The target is a PBP family phospholipid-binding protein from Bacillota.

Target sequence: MKIKILNLSEGYLADDYSKYAKQELKREGVPFVSFPIEFTNLPNNTKSVALTFIDYDSVPVCGFPWIHWLASDISPKKNILAENSSDINNAEFIQGCNSWISPLANIDNPKIIHQYGGPTPPDKDHDYTLTVYALDKELNLKNGYFLNEFIRASKDHILEKVEITVKGRK

Starting minibinder sequence: SLFELVRLSVEAGDKEKALKYLKQAMHKVYEENGKNDAKIIKAQKEYLALFPPSLRSDAKIVINEAYVEKMGP

Computed backbone of the complex, before any changes:
């Protein structure tokens, strides 16, 4: 299985998906346009695809990893998620709750916390980890699911997973 | 104090100044208390309470924008 993030700029996530997005591409300061992703060579018995997009370089900033995107029940028949596929009104898959729900950020708008919420690293460039899972079943989680629910539901159903990193500019 | 500047600007009916001082105040709160969750949450609630219901949505957006700008991963 191979995963490619499209529209990178020298290994950095493009401005439209991150801190430097135009105001119309942000909600309450959070970039909401998801980047396009290409999937190739999925295992033959793949029934669904899922992903996590997590900042581990956030630990020195706030004390814990920051979840930027959770998605599951993505069709294995797709070879690409288009730009802005995360839009909650048009998404063809289930999305979990990102870390912008934290009491620190205090955001409760589902169009922010239940979809892609892009990188805004405050202290330095951060490495953001995209993990893509090929699963032997659909998980049938509900929109707004938490990472721990995904971990439990996907356990023992992972055919293959691949991690790639992308840089978010300070 | 930036708290009093916000309060006085709201009392004067000057929405533009109230939101401007609010952003400045929240930037300072986040810079000074970034690892103290309880102080951050308390400050967010105290500043929001200065605004009448008609302005609370705008105030909350400014508070959240300031968090993303100073602390967002």
């Amino acid at each position: 299985m191979k995963i490619k993030i499209l529209n990178l700029s020298e290994g950095y996530l493009a401005d439209d998906y991150s801190k430097y997005a135009k105001q119309e591409l942000k909600r309450e300061g959070v970039p909401f346009v998801s980047f396009p992703i290409e999937f190739t060579n999925l295992p033959n018995n793949t029934k669904s695809v899922a992903l996590t997009f997590i900042d581990y370089d956030s630990v020195p900033v706030c004390g814990f990893p920051w979840i930027h995107w959770l998605a599951s029940d993505i069709s294995p028949k797709k070879n690409i998620l288009a730009e802005n596929s995360s839009d909650i009104n048009n998404a063809e898959f289930i999305q979990g709750c990102n870390s912008w729900i934290s009491p620190l950020a205090n955001i409760d708008n589902p169009k922010i916390i239940h979809q892609y919420g892009g990188p805004t690293p405050p202290d330095k460039d951060h490495d953001y980890t995209l993990t893509v899972y090929a699963l032997d079943k659909e998980l049938n989680l509900k929109n707004g699911y938490f990472l721990n629910e995904f971990i439990r539901a996907s356990k023992d159903h992972i055919l293959e997973k691949v991690e790639i990193t992308v840089k978010g500019r300070k | 104090s930036l708290f009093e500047l916000v309060r006085l600007s709201v009392e004067a009916g000057d929405k533009e100044k109230a939101l401007k001082y609010l952003k400045q105040a929240m930037h300072k709160v986040y810079e000074e208390n970034g690892k103290n969750d309880a102080k951050i949450i308390k400050a967010q609630k105290e500043y929001l309470a200065l605004f009448p219901p008609s302005l609370r949505s705008d105030a909350k957006i400014v508070i959240n924008e300031a968090y993303v700008e100073k602390m967002g991963p």

Every structure and binding effect here is a computed estimate that only experiments could confirm.

Does changing the binder's Y to L at position 67 raise, lower or preserve binding?

Prediction: It lowers it, so the change is dropped. Both side chains reach from helix 4 to the target's L104 and A105. Since the partners stay the same, a broad aromatic ring may simply cover this nonpolar patch better than branched leucine.

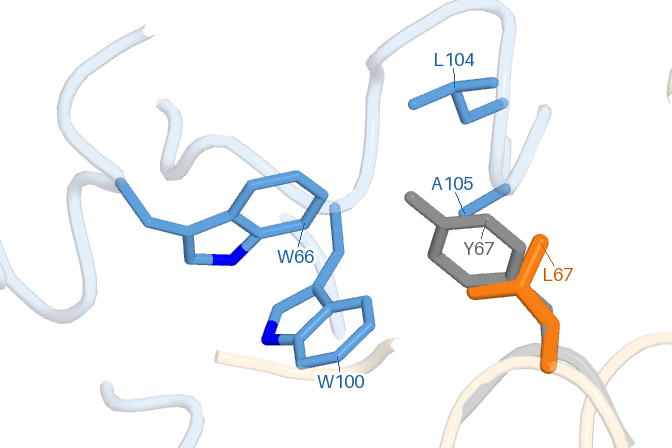
Y to L at position 67, with the old side chain gray, the new one orange, and target residues W66, W100, L104 and A105 blue. Dashes in these pictures mark polar contacts in a single prediction; only those that persist from model to model count as bonds in the text.

Does M to F at position 71 compromise binding?

Prediction: Yes, modelled binding suffers, and methionine stays. Either residue in this helix 4 position only grazes the target's V61 and P122. The ring gains nothing, though the contacts do not show why it does worse.

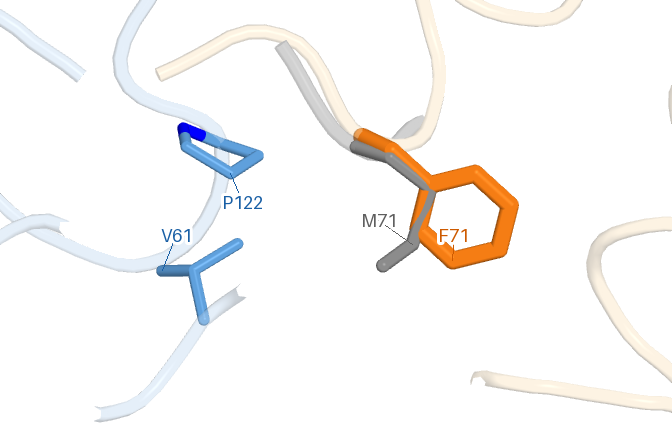
M to F at position 71, beside target V61 and P122.

Is K to I at position 35 a downgrade from the parent sequence, our best design so far?

Prediction: Yes, a large one, and it is discarded. The binder's loop lysine lightly brushes the target's P60 and V61. The isoleucine variant cannot be placed reliably on the target, leaving no contacts to interpret.

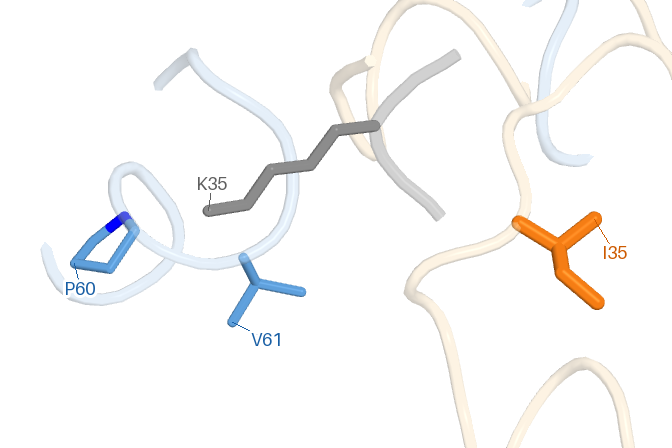
K to I at position 35, overlaid on the parent's pose near target P60 and V61.

Does P to N at position 73 improve binding over the parent sequence?

Prediction: No, computed binding is on a par, and proline remains. At the binder's tip, asparagine keeps the packing against target S58 and W66 and the backbone hydrogen bonds to T120. It adds a backbone bond to target Y128 but leaves W100, while binder G72 loses its bond to T120. These gains and losses may cancel.

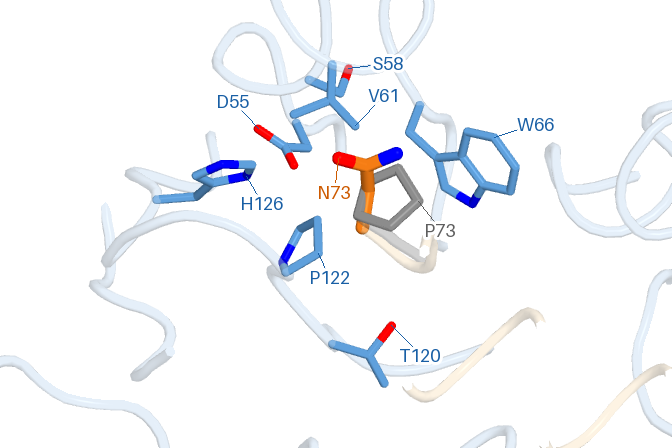
P to N at position 73, among target residues including S58, W66 and T120.

Will G to S at position 72 raise binding, lower it or leave it alone?

Prediction: It raises it, and this variant becomes the parent sequence. In the binder's closing loop, glycine offers only a backbone hydrogen bond to target T120. Serine keeps that, rests against target W100, and hydrogen-bonds to both through its hydroxyl, which probably explains the gain. Nearby, binder P73 trades one T120 bond for one to target Y128, and binder V68 leaves W100.

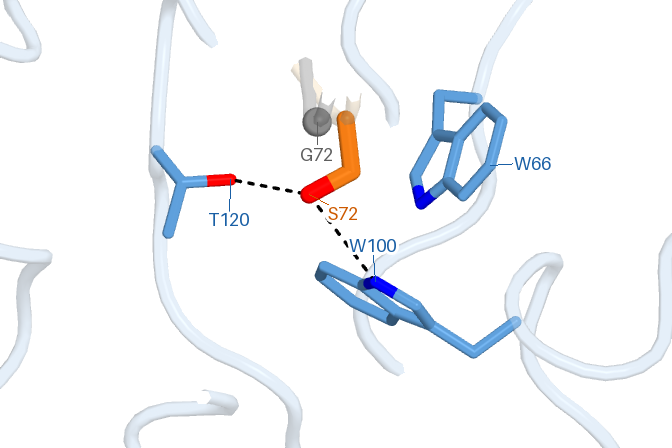
G to S at position 72, with target W66, W100 and T120.

Is binding compromised by D to N at position 37 together with Y to F at position 67?

Prediction: It isn't; binding is expected to strengthen, and both changes carry forward. On helix 3, N37 still lies against target L104 and adds a hydrogen bond to the backbone of target C62, plausibly because an amide can donate a hydrogen where aspartate cannot. F67 retains tyrosine's current target partners, W66, L104 and A105. Binder I40 and I41 gain packing on target L104 and P103 respectively, while binder S72 leaves W66. Neither change can claim the credit alone.

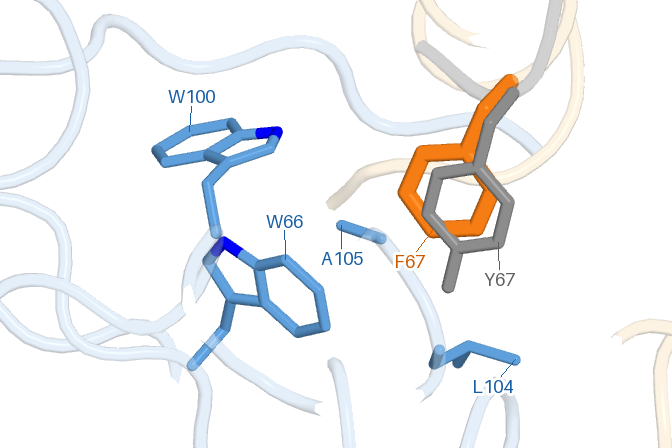
Y to F at position 67, with target W66, W100, L104 and A105.

Should we count Q to M at position 44, with K to E at position 70, as a downgrade?

Prediction: Yes, a steep one, and neither is kept. Q44 on helix 3 hydrogen-bonds to the target's L104 backbone, whereas methionine only leans on target N106. Position 70 on helix 4 scarcely reaches target P122 either way, and binder V68 loses target V30. The missing hydrogen bond is a likely cost, but the charge reversal could also matter.

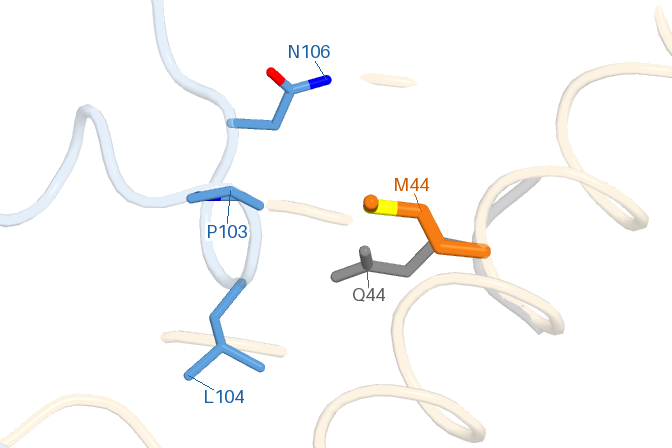
Q to M at position 44, near target P103, L104 and N106.

Does binding improve with K to P at position 35, I to L at position 61 and F to L at position 67?

Prediction: No, modelled binding declines sharply, and the parent sequence stands. P35 only skims target residues 59 to 63, and L61 on helix 4 still meets target E28. L67 holds target L104 but gives up W66 and A105, echoing the first step's preference for a ring. Binder M71 and S72 gain contacts, while N64, E65 and V68 lose some, so the blame may be shared.

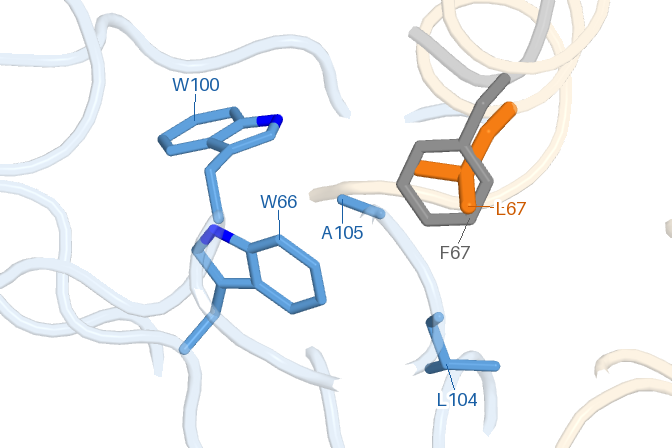
F to L at position 67, with target W66, W100, L104 and A105.

Do K to I at position 35 and N to Q at position 64 together raise, lower or preserve binding?

Prediction: They lower it and are set aside. I35 now settles against target C62 and G63. On helix 4, the longer Q64 stays on target I107 but moves its hydrogen bond from E28 to the N106 backbone. Binder K60 loses its bonds to the target's A105 and N106 backbone, and binder I61 leaves E28. This disturbed network may outweigh the added packing.

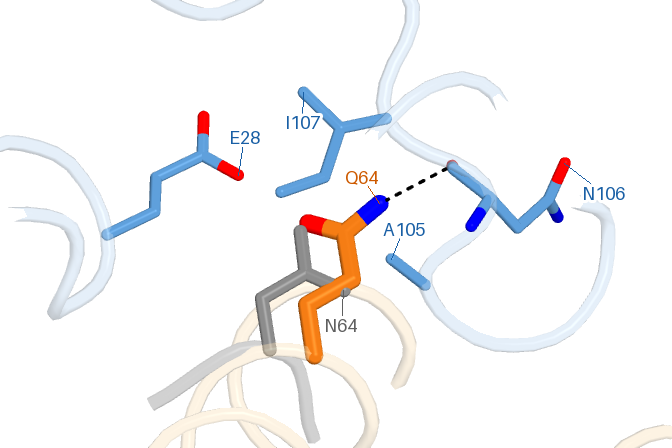
N to Q at position 64, with target E28, A105, N106 and I107.

Would K to F at position 35, plus P to T at position 73, compromise binding?

Prediction: Yes, severely, so both are dropped. F35 lies against target V61, C62 and L104. T73 hydrogen-bonds to target D55 and reaches V61, P122 and H126, but leaves W66. Binder N37 also loses its bond to C62. Those particular losses may count for more than all the new contacts.

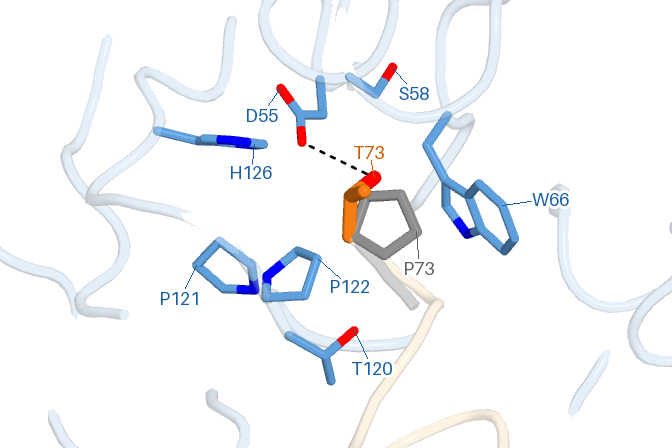
P to T at position 73, among target residues including D55, W66, T120 and H126.

Is the variant with N to L at position 37 and E to Y at position 65 a downgrade?

Prediction: Yes, by a wide margin, and the parent sequence stays. L37 still meets target L104, but its hydrocarbon side chain cannot hydrogen-bond to C62. On helix 4, Y65 keeps target E28 and adds G29 and a hydrogen bond to Q23, while binder K60 loses its bond to target N106. Giving up bonds to the target's backbone again looks costly.

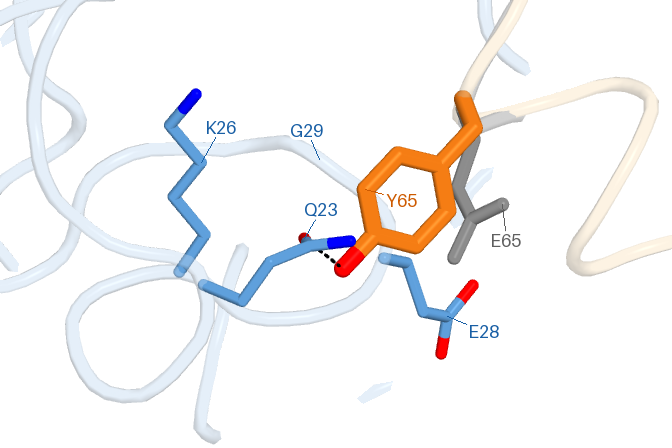
E to Y at position 65, with target Q23, K26, E28 and G29.

Does I to K at position 61 improve on the parent sequence?

Prediction: No, computed binding declines, and this variant is not kept. Both side chains rest on target E28, and lysine shows no salt bridge despite the opposite charges. The contacts leave the decline unexplained.

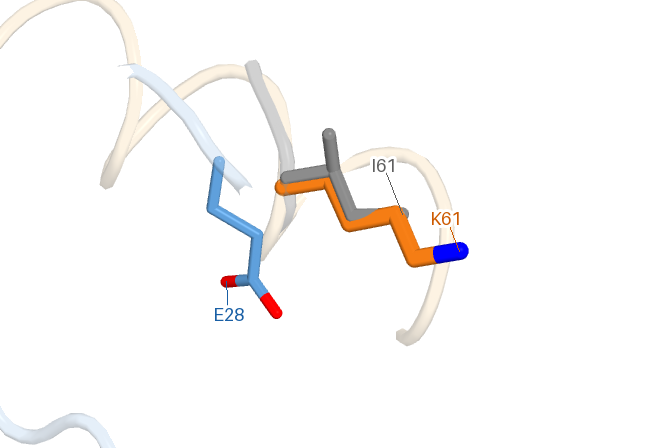
I to K at position 61, beside target E28.

With I to Q at position 40 and K to Q at position 70, does binding rise, fall or hold?

Prediction: It falls, and neither change is adopted. I40 on helix 3 sits against target L104, which glutamine hardly reaches. Position 70 remains at the fringe of target P122. Lost hydrophobic packing seems the likelier cause, although this step does not isolate it.

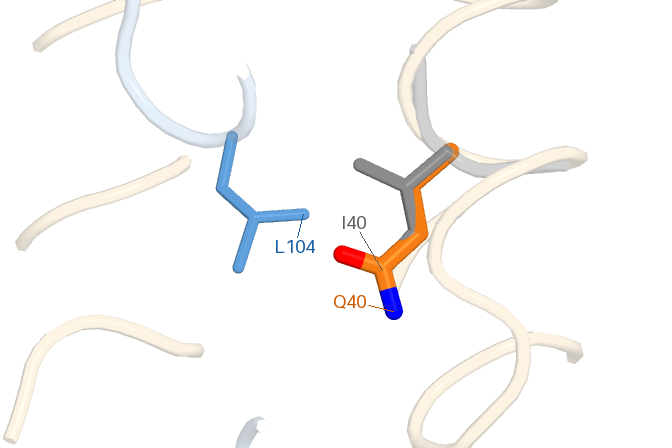
I to Q at position 40, beside target L104.

Do I to Q at position 63, F to L at position 67 and S to G at position 72 compromise binding?

Prediction: Yes, greatly, and all are rejected. Position 63 on helix 4 has no lasting target contact in either form. L67 exchanges target W66 for W100, while G72 keeps only the backbone bond to target T120. Earlier steps favor both the ring and the serine, so removing them probably accounts for much of the drop.

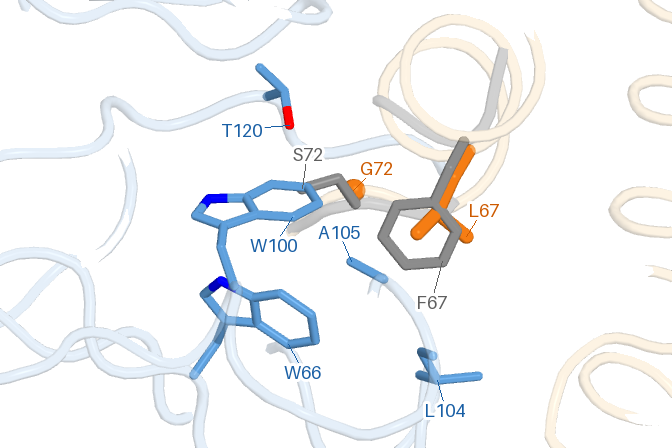
S to G at position 72 and F to L at position 67, with target W66, W100, L104, A105 and T120.

Should Y to F at position 30, I to K at position 61 and V to A at position 68 be considered a downgrade?

Prediction: No, an upgrade, and all three are kept. Position 30 on helix 2 makes no consistent target contact before or after, and K61 stays against target E28. On helix 4, the smaller A68 keeps target G29 but releases V30 and T120, and binder S72 loses its hydrogen bond to target W100. These contacts do not explain the gain. Since K61 alone does worse, the benefit presumably comes from the other changes or from the combination.

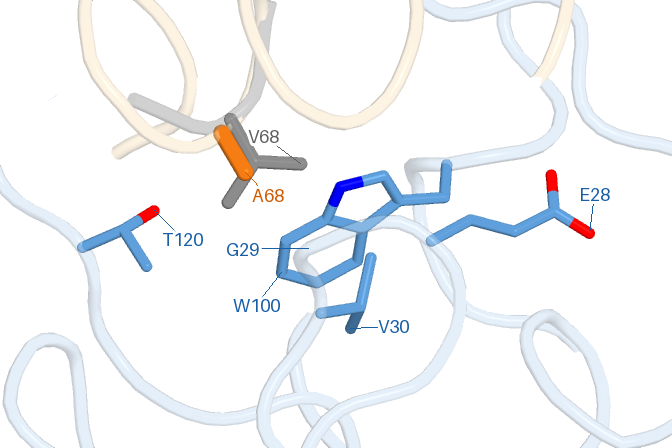
V to A at position 68, with target E28, G29, V30, W100 and T120.

The best design overall carries F30, N37, K61, F67, A68 and S72. It is predicted to be far better than the start, with a confidently modelled interface.

Final sequence: SLFELVRLSVEAGDKEKALKYLKQAMHKVFEENGKNNAKIIKAQKEYLALFPPSLRSDAKKVINEAFAEKMSP

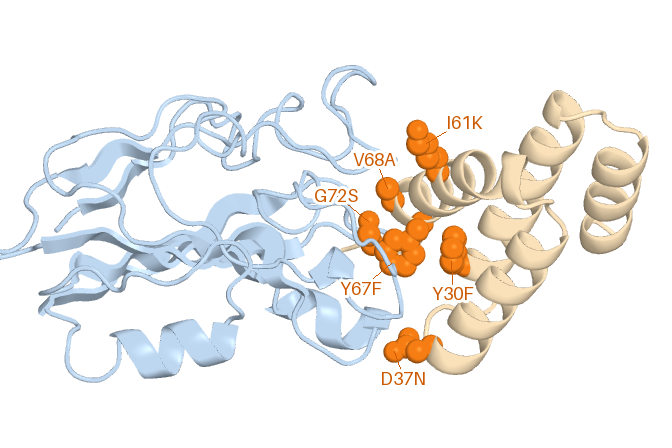
The final complex, with the target pale blue, the binder pale orange, and side chains that differ from the start as orange spheres.

What, then, does this target want? The predictions favor nonpolar cover around its L104, supplied by binder I40, I41, M71 and an aromatic ring at position 67 that also reaches target W66 and A105. Around that patch they favor hydrogen-bond donors facing the target's backbone: binder N37 to C62, Q44 to L104, and K60 to A105 and N106. Binder N64 adds a short amide that bonds to target E28. At the binder's tail, serine at 72 and proline at 73, where asparagine does about as well, bond to target T120 and lie against its tryptophans.

The predictions disfavor leucine at binder position 67, phenylalanine at 71 and glycine at 72. Every variant that replaces binder K35, or trades backbone-directed hydrogen bonds for more packing, also fares worse, though most of that evidence comes from combined changes.